# Design review: a helical minibinder for a DUF177 protein

The starting design is an 82-residue, three-helix minibinder set against helices and loops of a DUF177 domain-containing protein from the Terrabacteria group. All structures and outcomes here are computed predictions, with no experiment behind them.

Target sequence: MRVDVRDLAPGETLRAAFEEHLTLHGDGQPTEAQAHGEVRIDRTGQGVRLRGRIEAQADLVCSRCLLDFTGTLSVDLDEGFALGSGPQPDGGELGPQDFVQWVGPDHQLDVSEVVRQHLQIAVPMAPLHRPDCRGLCPVCGANWNEQRCEHVSSRGPQGRSDL

Starting design: NEELRKLIRKVLLGFLRGYQALIDSGRNSAKAREEVAERLMKELEEVFDEFDDDDSDETREMKADARAQFRRYERYFNELLQ

Modelled complex:
Amino acid sequence: MRVDVRDLAPGETLRAAFEEHLTLHGDGQPTEAQAHGEVRIDRTGQGVRLRGRIEAQADLVCSRCLLDFTGTLSVDLDEGFALGSGPQPDGGELGPQDFVQWVGPDHQLDVSEVVRQHLQIAVPMAPLHRPDCRGLCPVCGANWNEQRCEHVSSRGPQGRSDL
Amino acid sequence: NEELRKLIRKVLLGFLRGYQALIDSGRNSAKAREEVAERLMKELEEVFDEFDDDDSDETREMKADARAQFRRYERYFNELLQ
């Protein structure tokens, strides 16, 4: 979703449904997510303000038992964007202006990228398919959520892969 | 703690955007990436310092997760930008 902000007069509001498949990047396999919700774009005197509520179903892997599962992510958007030509490309040192968000030179607000960034931060570092996941046996790989192998008795009920 | 979580997310978004600004401006050097990382890690630690009185397991886990997430993004962008 890209929105042309030149069509908004000061004080005007644009509302849109958001419904997109997004790839979230990390230090391993990309996380696929189906995102849905609503966004609101308000023209301000100095730029535009993007607000919205986005929910996503993300394809995750349990950090303890490695089961593939679908997790739900939720994010609230409230972001300001300046109108103008953006940062000066000169290869010099970073200054405060380099961290201001700008609408691109084509006057398109990339809503999809903003949503992707928020969802990417919302992905848990150690996802669990359930809060009480017992994990895998470090000796034989048995899934302790579904069975108890002979190695569980040496650790009692707290046997986990982080032995 | 909802306030700590919101502040952490704000800093992490700033980190993602700082690296994107380097790409967009053509200022992507190892030195420039280090300056972004140093500035934003300092901001993250300042947020953590505001919650030093809270030594709960939840708060410690949130701080550890935030540091791990920062390093994940730093690694990702360093690999992408090479």
């Amino acid at each position: 979703m890209r929105v042309d902000v030149r069509d908004l007069a000061p004080g005007e509001t644009l509302r849109a449904a958001f419904e997109e498949h997004l790839t979230l990047h990390g230090d391993g396999q990309p996380t696929e997510a189906q995102a849905h919700g609503e966004v609101r774009i308000d023209r301000t005197g100095q730029g535009v303000r993007l607000r919205g509520r986005i929910e996503a179903q993300a394809d995750l892997v349990c950090s303890r038992c490695l089961l593939d599962f679908t997790g739900t992510l939720s994010v609230d958007l409230d972001e300001g964007f300046a109108l103008g030509s953006g940062p000066q490309p000169d290869g010099g040192e970073l200054g405060p202006q380099d961290f201001v968000q700008w609408v691109g030179p084509d006057h398109q607000l990339d809503v999809s990228e903003v949503v992707r960034q928020h969802l990417q931060i919302a992905v848990p570092m150690a996802p669990l398919h359930r809060p009480d996941c017992r994990g895998l046996c470090p000796v034989c790989g048995a899934n302790w959520n579904e069975q108890r192998c002979e190695h569980v008795s040496s650790r009692g009920p707290q046997g986990r892969s982080d032995l | 703690n909802e306030e700590l979580r919101k502040l952490i997310r704000k800093v992490l978004l700033g980190f993602l955007r700082g690296y994107q600004a380097l790409i967009d401006s053509g200022r992507n050097s190892a030195k420039a990436r280090e300056e972004v990382a140093e500035r934003l890690m300092k901001e993250l630690e300042e947020v953590f310092d505001e919650f030093d009185d809270d030594d709960s397991d939840e708060t410690r886990e949130m701080k550890a997760d935030a540091r791990a997430q920062f390093r994940r993004y730093e690694r990702y962008f360093n690999e992408l930008l090479q």

Binder helix 1 lays Arg9, Leu12, Leu13 and Leu16 around target Ile121, while its Arg17 forms a salt bridge with target Glu79. Binder Leu22, Arg27 and helix 2 meet the target stretch from Gly91 to Phe99. Helix 3 reaches target Gln120, Ile121 and Met125, along with the loop from His25 to Asp27.

Each step mutates the parent sequence, meaning the best design so far, and is judged against it. Mutations always refer to the binder.

## Step 1: R17H, S25L, Q69W, Y76S

This variant ranks lower than the starting design. It cannot be placed reliably on the target, so only the old contacts offer clues. Histidine is shorter than arginine and mostly neutral, which probably costs the salt bridge to target Glu79. Q69W may also disturb a hydrogen bond to the backbone of target Ile121, and Y76S removes a ring that rests on target His25 and Gly26.

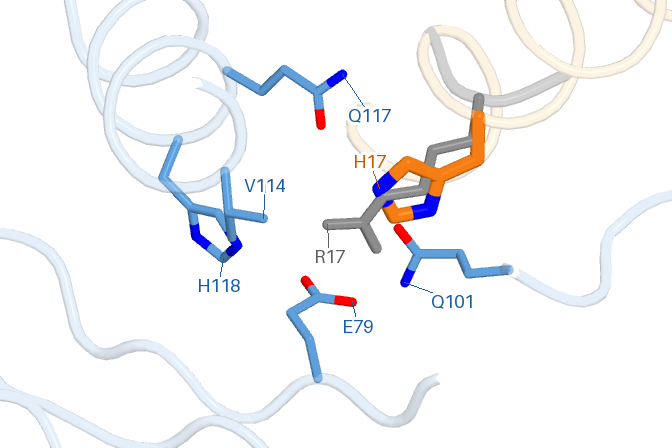
R17H near target Glu79, Gln101 and Gln117, with the old side chain gray, the new one orange and target residues blue. Throughout, dashed lines are the polar contacts of just the one model drawn; some don't hold up in repeat predictions, and the text doesn't count them.

## Step 2: R9K, A32N

Together these mutations are expected to help, and both enter the parent sequence. Where binder Arg9 leans on target Ile121, Lys9 lies against target His118 and hydrogen-bonds to it. Binder Asn32 only grazes target Gly92 and Leu94. Elsewhere, binder Arg27 gains a salt bridge to target Asp90, while binder Arg17 loses its hydrogen bond to target Gln117. The new polar contacts plausibly outweigh that loss.

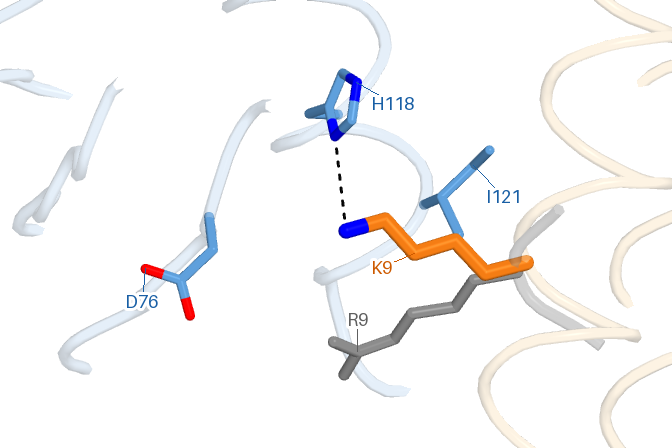
R9K beside target Asp76, His118 and Ile121.

## Step 3: Q20E, A64R, Q69N, Y73Q

The combination ranks far higher and is carried forward. Binder Gln20 hardly reaches the target, whereas Glu20 forms a salt bridge with target Arg116 and a hydrogen bond with target Gln117, apparently enough to offset the nearby negative charge of target Glu113. Binder Arg17 also recovers its bond to target Gln117.

On helix 3, Gln73 trades the tyrosine's packing and backbone bond for a hydrogen bond to the side chain of target Gln120. Binder Asn69 keeps its predecessor's contacts, and Arg64 has no stable partner. The share of each mutation is unknown.

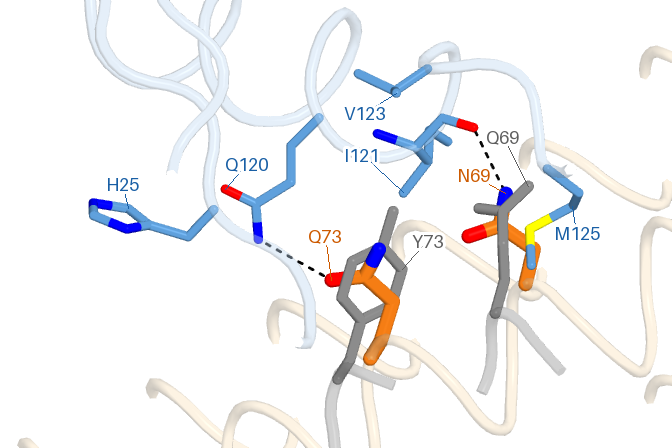
Y73Q and Q69N with target Gln120, Ile121 and Met125.

## Step 4: R17E, E20K, E35D, D65E

These changes are predicted to be severely damaging and are dropped. The charge reversals on helix 1 remove the salt bridges to target Glu79 and Arg116, along with the hydrogen bonds to target Gln101 and Gln117. Binder Lys20 touches target Glu113 without forming a replacement bridge. The lost charge pairing likely outweighs the new packing of binder Glu65 against target Met125.

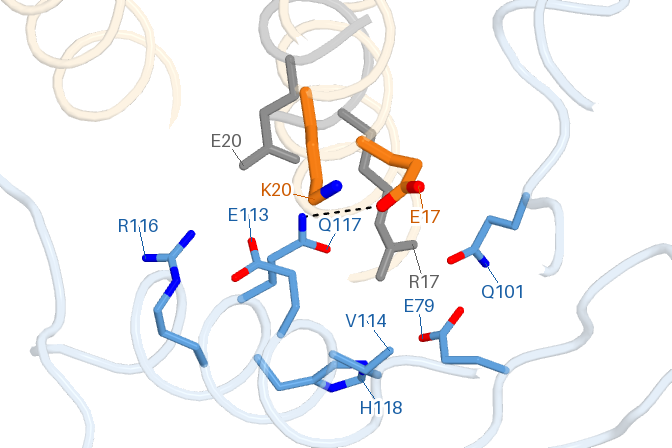
R17E and E20K among target Glu79, Glu113, Arg116 and Gln117.

## Step 5: R17Q, A68F, N69Y

The resulting design ranks far lower, so the parent sequence stands. No dependable binding arrangement emerges. Glutamine cannot supply the charge that binder Arg17 offers target Glu79, and two new aromatic rings may crowd target Met125, where the small binder residues Ala68 and Asn69 fit. Both explanations are tentative.

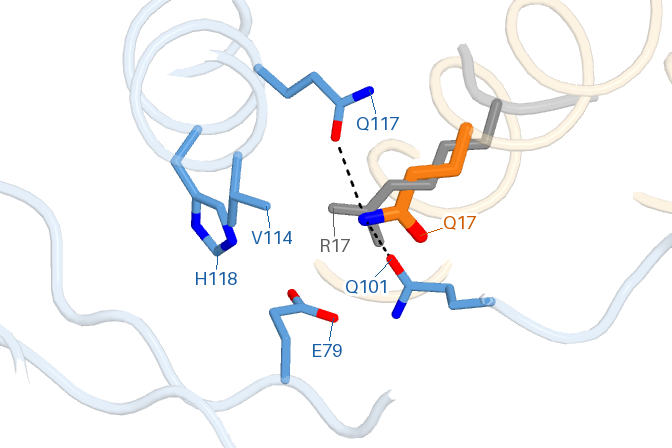
R17Q with target Glu79, Gln101 and Gln117.

## Step 6: L16I, A21L, E35K

This set is predicted to be advantageous and becomes part of the parent sequence. E35K turns a like-charge encounter with target Glu93 into a salt bridge, a natural match for this acidic loop. Binder Leu21 reaches target Leu94 and Asp98, which alanine only brushes, and L16I shifts packing from target Gln117 to the hydrophobic Ile121. Charge and fit may both contribute.

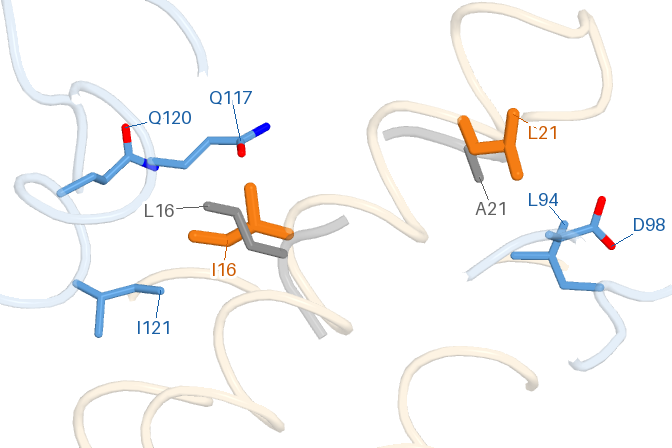
L16I and A21L with target Leu94, Asp98, Gln117 and Ile121.

## Step 7: L22E, L40E, R72K

The three mutations are expected to hurt badly, and none is kept. Binder Glu22 largely gives up the leucine's hydrophobic contact with target Leu94, and binder Glu40 no longer meets target Phe99. Both bring negative charge toward an already acidic stretch, which is probably unfavorable. Binder Lys72 still touches target Asp27 and Met125 but lacks the hydrogen bonds that arginine makes to the backbone of target Val123 and Pro124.

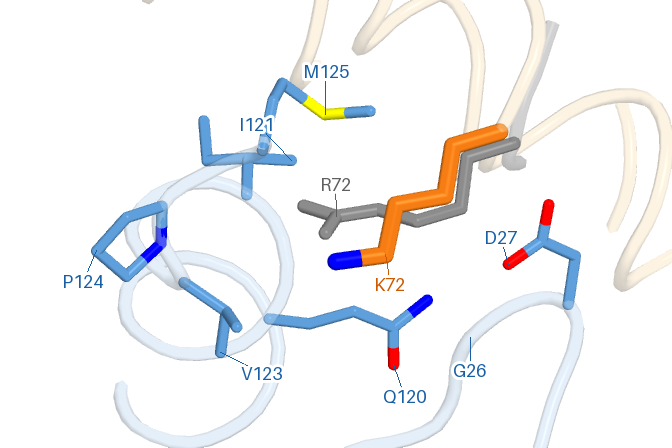
R72K near target Asp27, Val123, Pro124 and Met125.

## Step 8: D57P, F77Y

This pair is predicted to be tolerated, ranking about level with the parent sequence, which is retained. The hydroxyl of binder Tyr77 adds a hydrogen bond to target Gln120, while position 57 stays clear of the target. The new bond may do little more than replace one to water, and other contacts show both gains and losses.

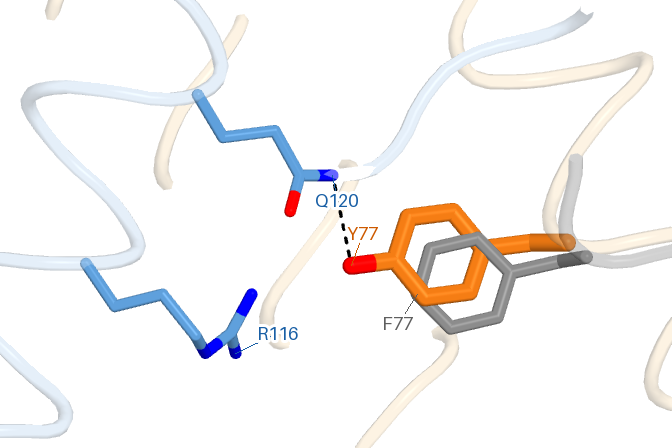
F77Y beside target Arg116 and Gln120.

## Step 9: I16A, L21A, R27Q, A68G

With these mutations the design ranks far lower and is set aside. The smaller side chains at binder positions 16, 21 and 68 withdraw from target Ile121, Leu94 and Met125, respectively. Binder Gln27 loses the arginine's salt bridge to target Asp90 and its bond to the backbone of target Gly92. The bridge from binder Glu20 to target Arg116 also disappears, suggesting a general loosening of the interface.

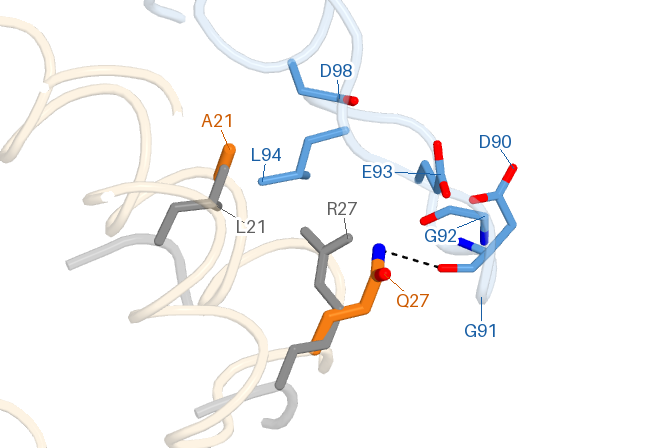
R27Q and L21A along target Asp90, Gly92, Leu94 and Asp98.

## Step 10: L13N, K35M

The pair is expected to hurt considerably and is not adopted. Binder Leu13 nestles among target Gln117, His118 and Ile121. Asparagine there gains a hydrogen bond to His118, but burying its polar amide is probably costly, and binder Lys9 loses its bonds to target Asp76 and His118. Binder Met35 rests on target Leu94 at the price of the salt bridge to target Glu93.

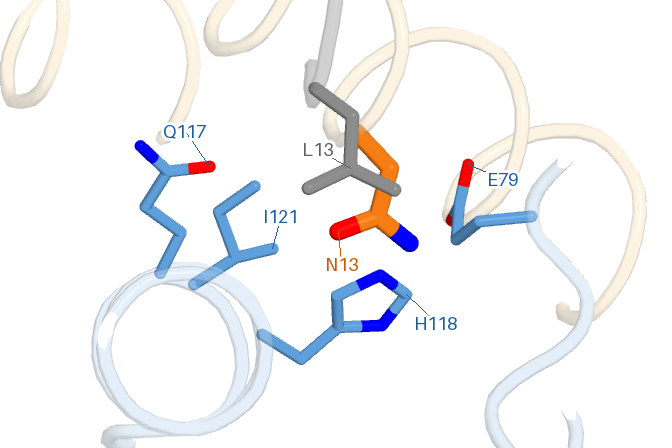
L13N among target Gln117, His118 and Ile121.

## Step 11: A68L, F77Y

The ranking is essentially unchanged by these mutations, and the parent sequence stays as it is. Binder Leu68 contacts target Met125, as alanine already does. Binder Tyr77 again hydrogen-bonds to target Gln120, and a second neutral result suggests that this bond adds little.

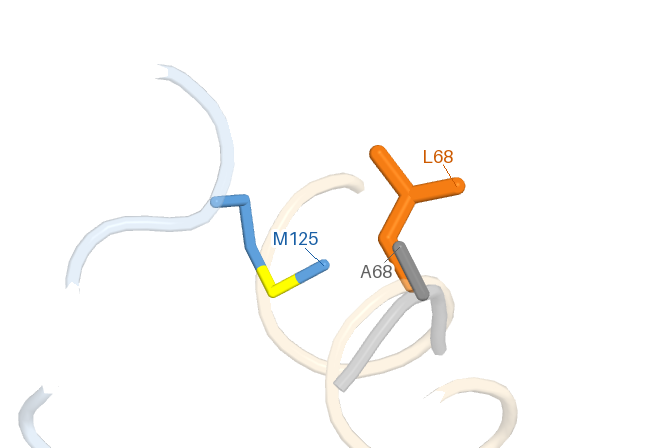
A68L next to target Met125.

## Step 12: R17Q, L22F, V36A, Q73M

This group is predicted to be highly damaging and is discarded. Binder Gln17 hydrogen-bonds to target Gln101 and Gln117 but has no salt bridge to target Glu79, which hints that the charge matters. Binder Met73 cannot keep the hydrogen bond to target Gln120. Although binder Phe22 still meets target Leu94, binder positions 21 and 36 both lose touch with it, so several causes are possible.

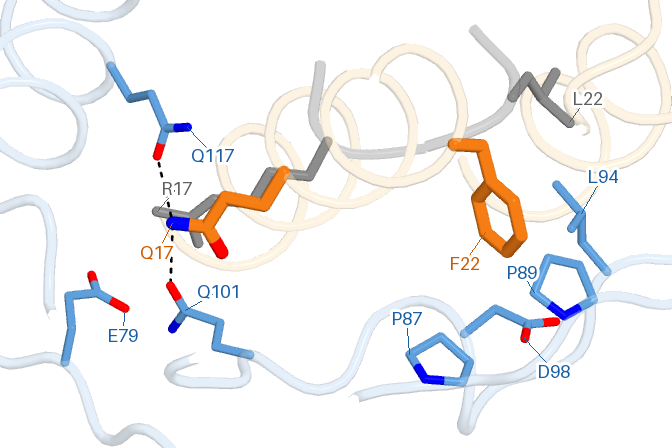
R17Q and L22F with target Glu79, Leu94, Gln101 and Gln117.

## Step 13: G14S, R72K, Q73M, R75K

The variant ranks far lower than the parent sequence, which remains in place. On helix 3, Lys72 gains a salt bridge to target Asp27 but loses the backbone bonds to target Val123 and Pro124. Binder Lys75 lets go of target Asp27, and binder Met73 again forfeits the bond to target Gln120. Binder Ser14 makes no lasting contact. Lysine's single amine seems a poor substitute here for arginine's broad guanidinium group.

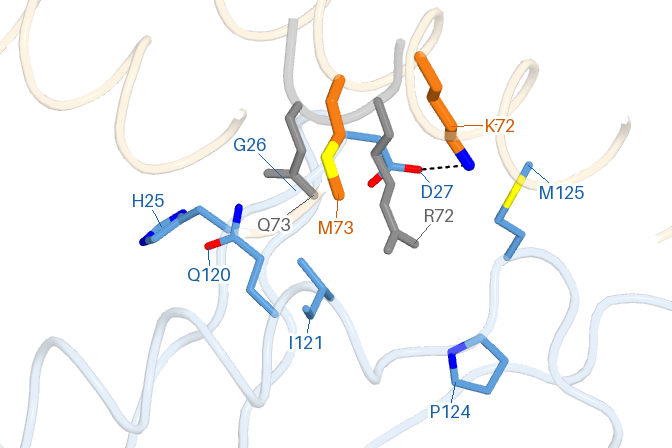
R72K and Q73M near target Asp27, Gln120, Pro124 and Met125.

## Step 14: L40G, F48I, A68L

These mutations are expected to help, and all three join the parent sequence. The contacts do not clearly explain why. Binder Gly40 loses the leucine's contact with target Phe99, position 48 is off the interface, and A68L preserves packing on target Met125, as in the neutral step 11. Helix 2 may settle differently, since binder Arg27 and Lys31 gain contacts with target Glu93.

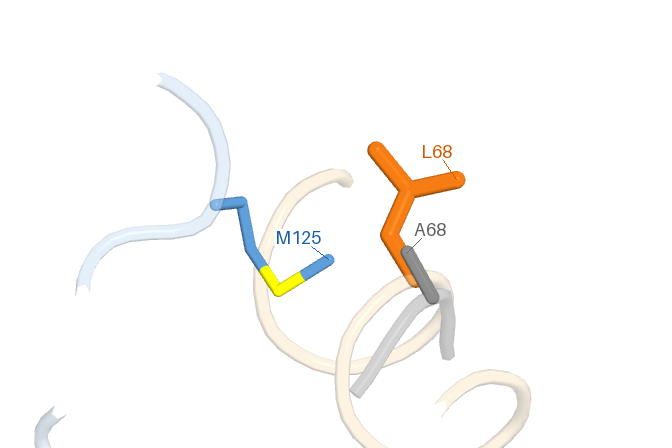
A68L alongside target Met125.

## Step 15: K9M, L13F, R27Y, N32H

Taken together, the changes rank far lower and are rejected. Binder Met9 keeps its packing but cannot make the lysine's hydrogen bonds to target His118 and the Asp76 backbone. Binder Phe13 spreads toward target Glu79 and Val114, and its bulk may explain why binder Arg17 and Glu20 lose their salt bridges. Binder Tyr27 gives up the bridge to target Asp98 and turns to target Pro89, while binder His32 loses a bond to the backbone of target Leu94.

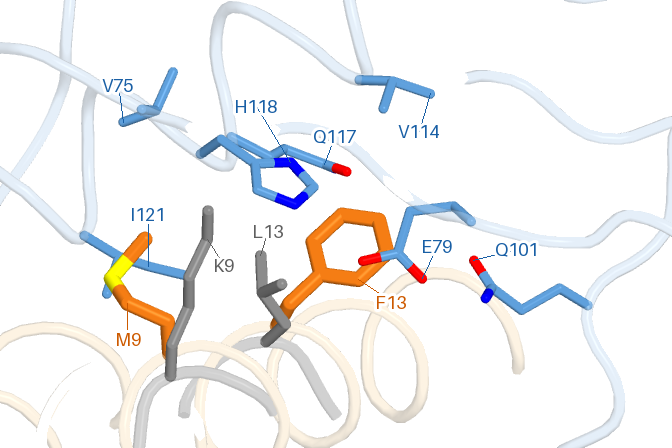
L13F and K9M with target Glu79, Val114, His118 and Ile121.

## Step 16: G18W, K35Y

The two mutations are predicted to be damaging, leaving the parent sequence unchanged. Both new rings lie against target Leu94 and Phe99, but binder Tyr35 loses the salt bridge to target Glu93 and the hydrogen bond to the Leu94 backbone. Added hydrophobic contact apparently does not make up for these polar links.

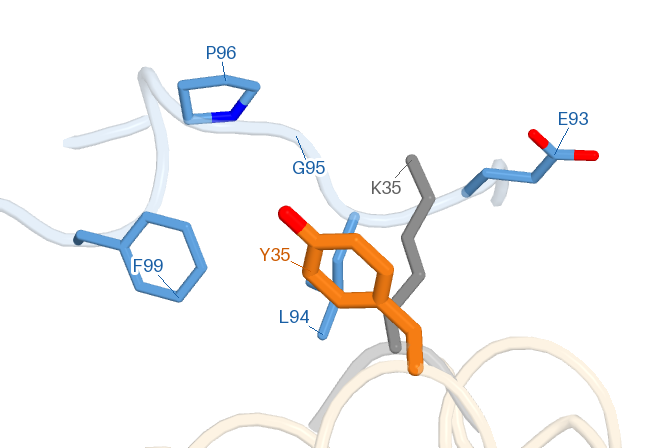
K35Y beside target Glu93, Leu94 and Phe99.

## Step 17: R17N, E20K, R39V

This trio is expected to hurt greatly and is not carried forward. Binder Asn17 retains only packing against target Gln101, and binder Lys20 scarcely reaches target Gln117. As in step 4, the salt bridges to target Glu79 and Arg116 are both gone, a likely cause. Binder Val39 also falls short of target Phe99, which the long arginine side chain reaches.

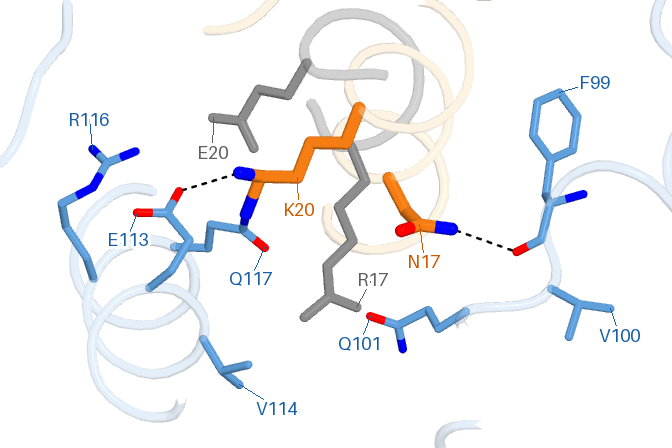
R17N and E20K near target Gln101, Glu113, Arg116 and Gln117.

## Step 18: K9Q, L12V, V36L

The mutated design ranks far lower, and the parent sequence is kept. Binder Gln9 still hydrogen-bonds to target His118 but loses its packing there and the bond to the backbone of target Asp76. Binder Val12 and Leu36 contact the target much as before, while binder Lys31 loses its salt bridge to target Glu93. These modest changes only partly account for so large a drop.

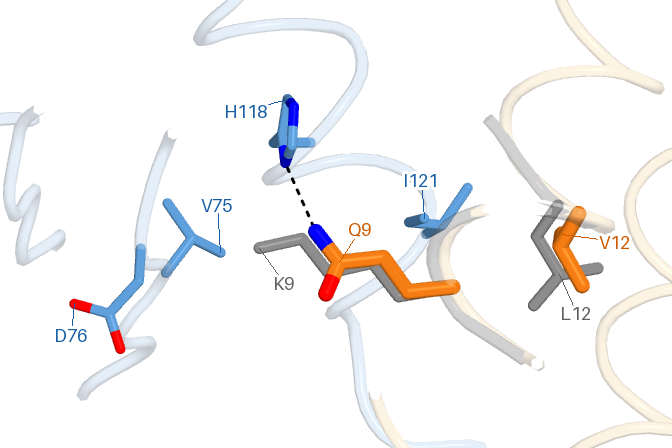
K9Q and L12V with target Asp76, His118 and Ile121.

## The best design

The design from step 14 is the best overall, ranking far higher than the start with a confidently modelled interface. It carries R9K, L16I, Q20E, A21L, A32N, E35K, L40G, F48I, A64R, A68L, Q69N and Y73Q.

Final sequence: NEELRKLIKKVLLGFIRGYELLIDSGRNSAKNREKVAERGMKELEEVIDEFDDDDSDETREMKRDARLNFRRQERYFNELLQ

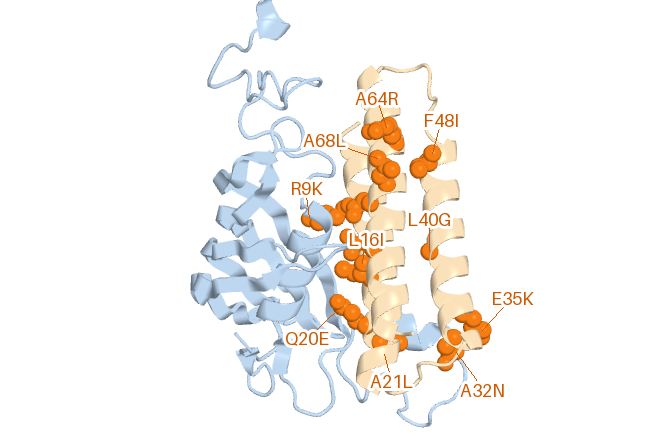
The final complex, with the target pale blue, the binder pale orange and side chains that differ from the start as orange spheres.

## What this target wants from a binder

Because every step combines mutations, preferences at single positions are inferences. On binder helix 1, the predictions favor aliphatic Leu12, Leu13 and Ile16 around target Ile121, flanked by charged side chains: Lys9 for target Asp76 and His118, Arg17 for target Glu79, and Glu20 for target Arg116.

Along the target's acidic stretch, they favor binder Leu21 and Leu22 for packing, positive Arg27, Lys31 and Lys35 facing target Glu93 and Asp98, and binder Asn32 bonding to the loop backbone. On helix 3, they favor the amides Asn69 and Gln73 at target Ile121 and Gln120, with binder Arg72 holding the backbone of target Val123 and Pro124 and binder Arg75 pairing with target Asp27. Alanine or leucine at binder position 68 suits target Met125.

The predictions disfavor removing or reversing the helix 1 interface charges, placing acids near the acidic stretch, replacing binder Arg72 with lysine, and shrinking binder Ile16 and Leu21. Added aromatic bulk brings no predicted gain in the combinations tried, and designs that trade a salt bridge for it rank lower.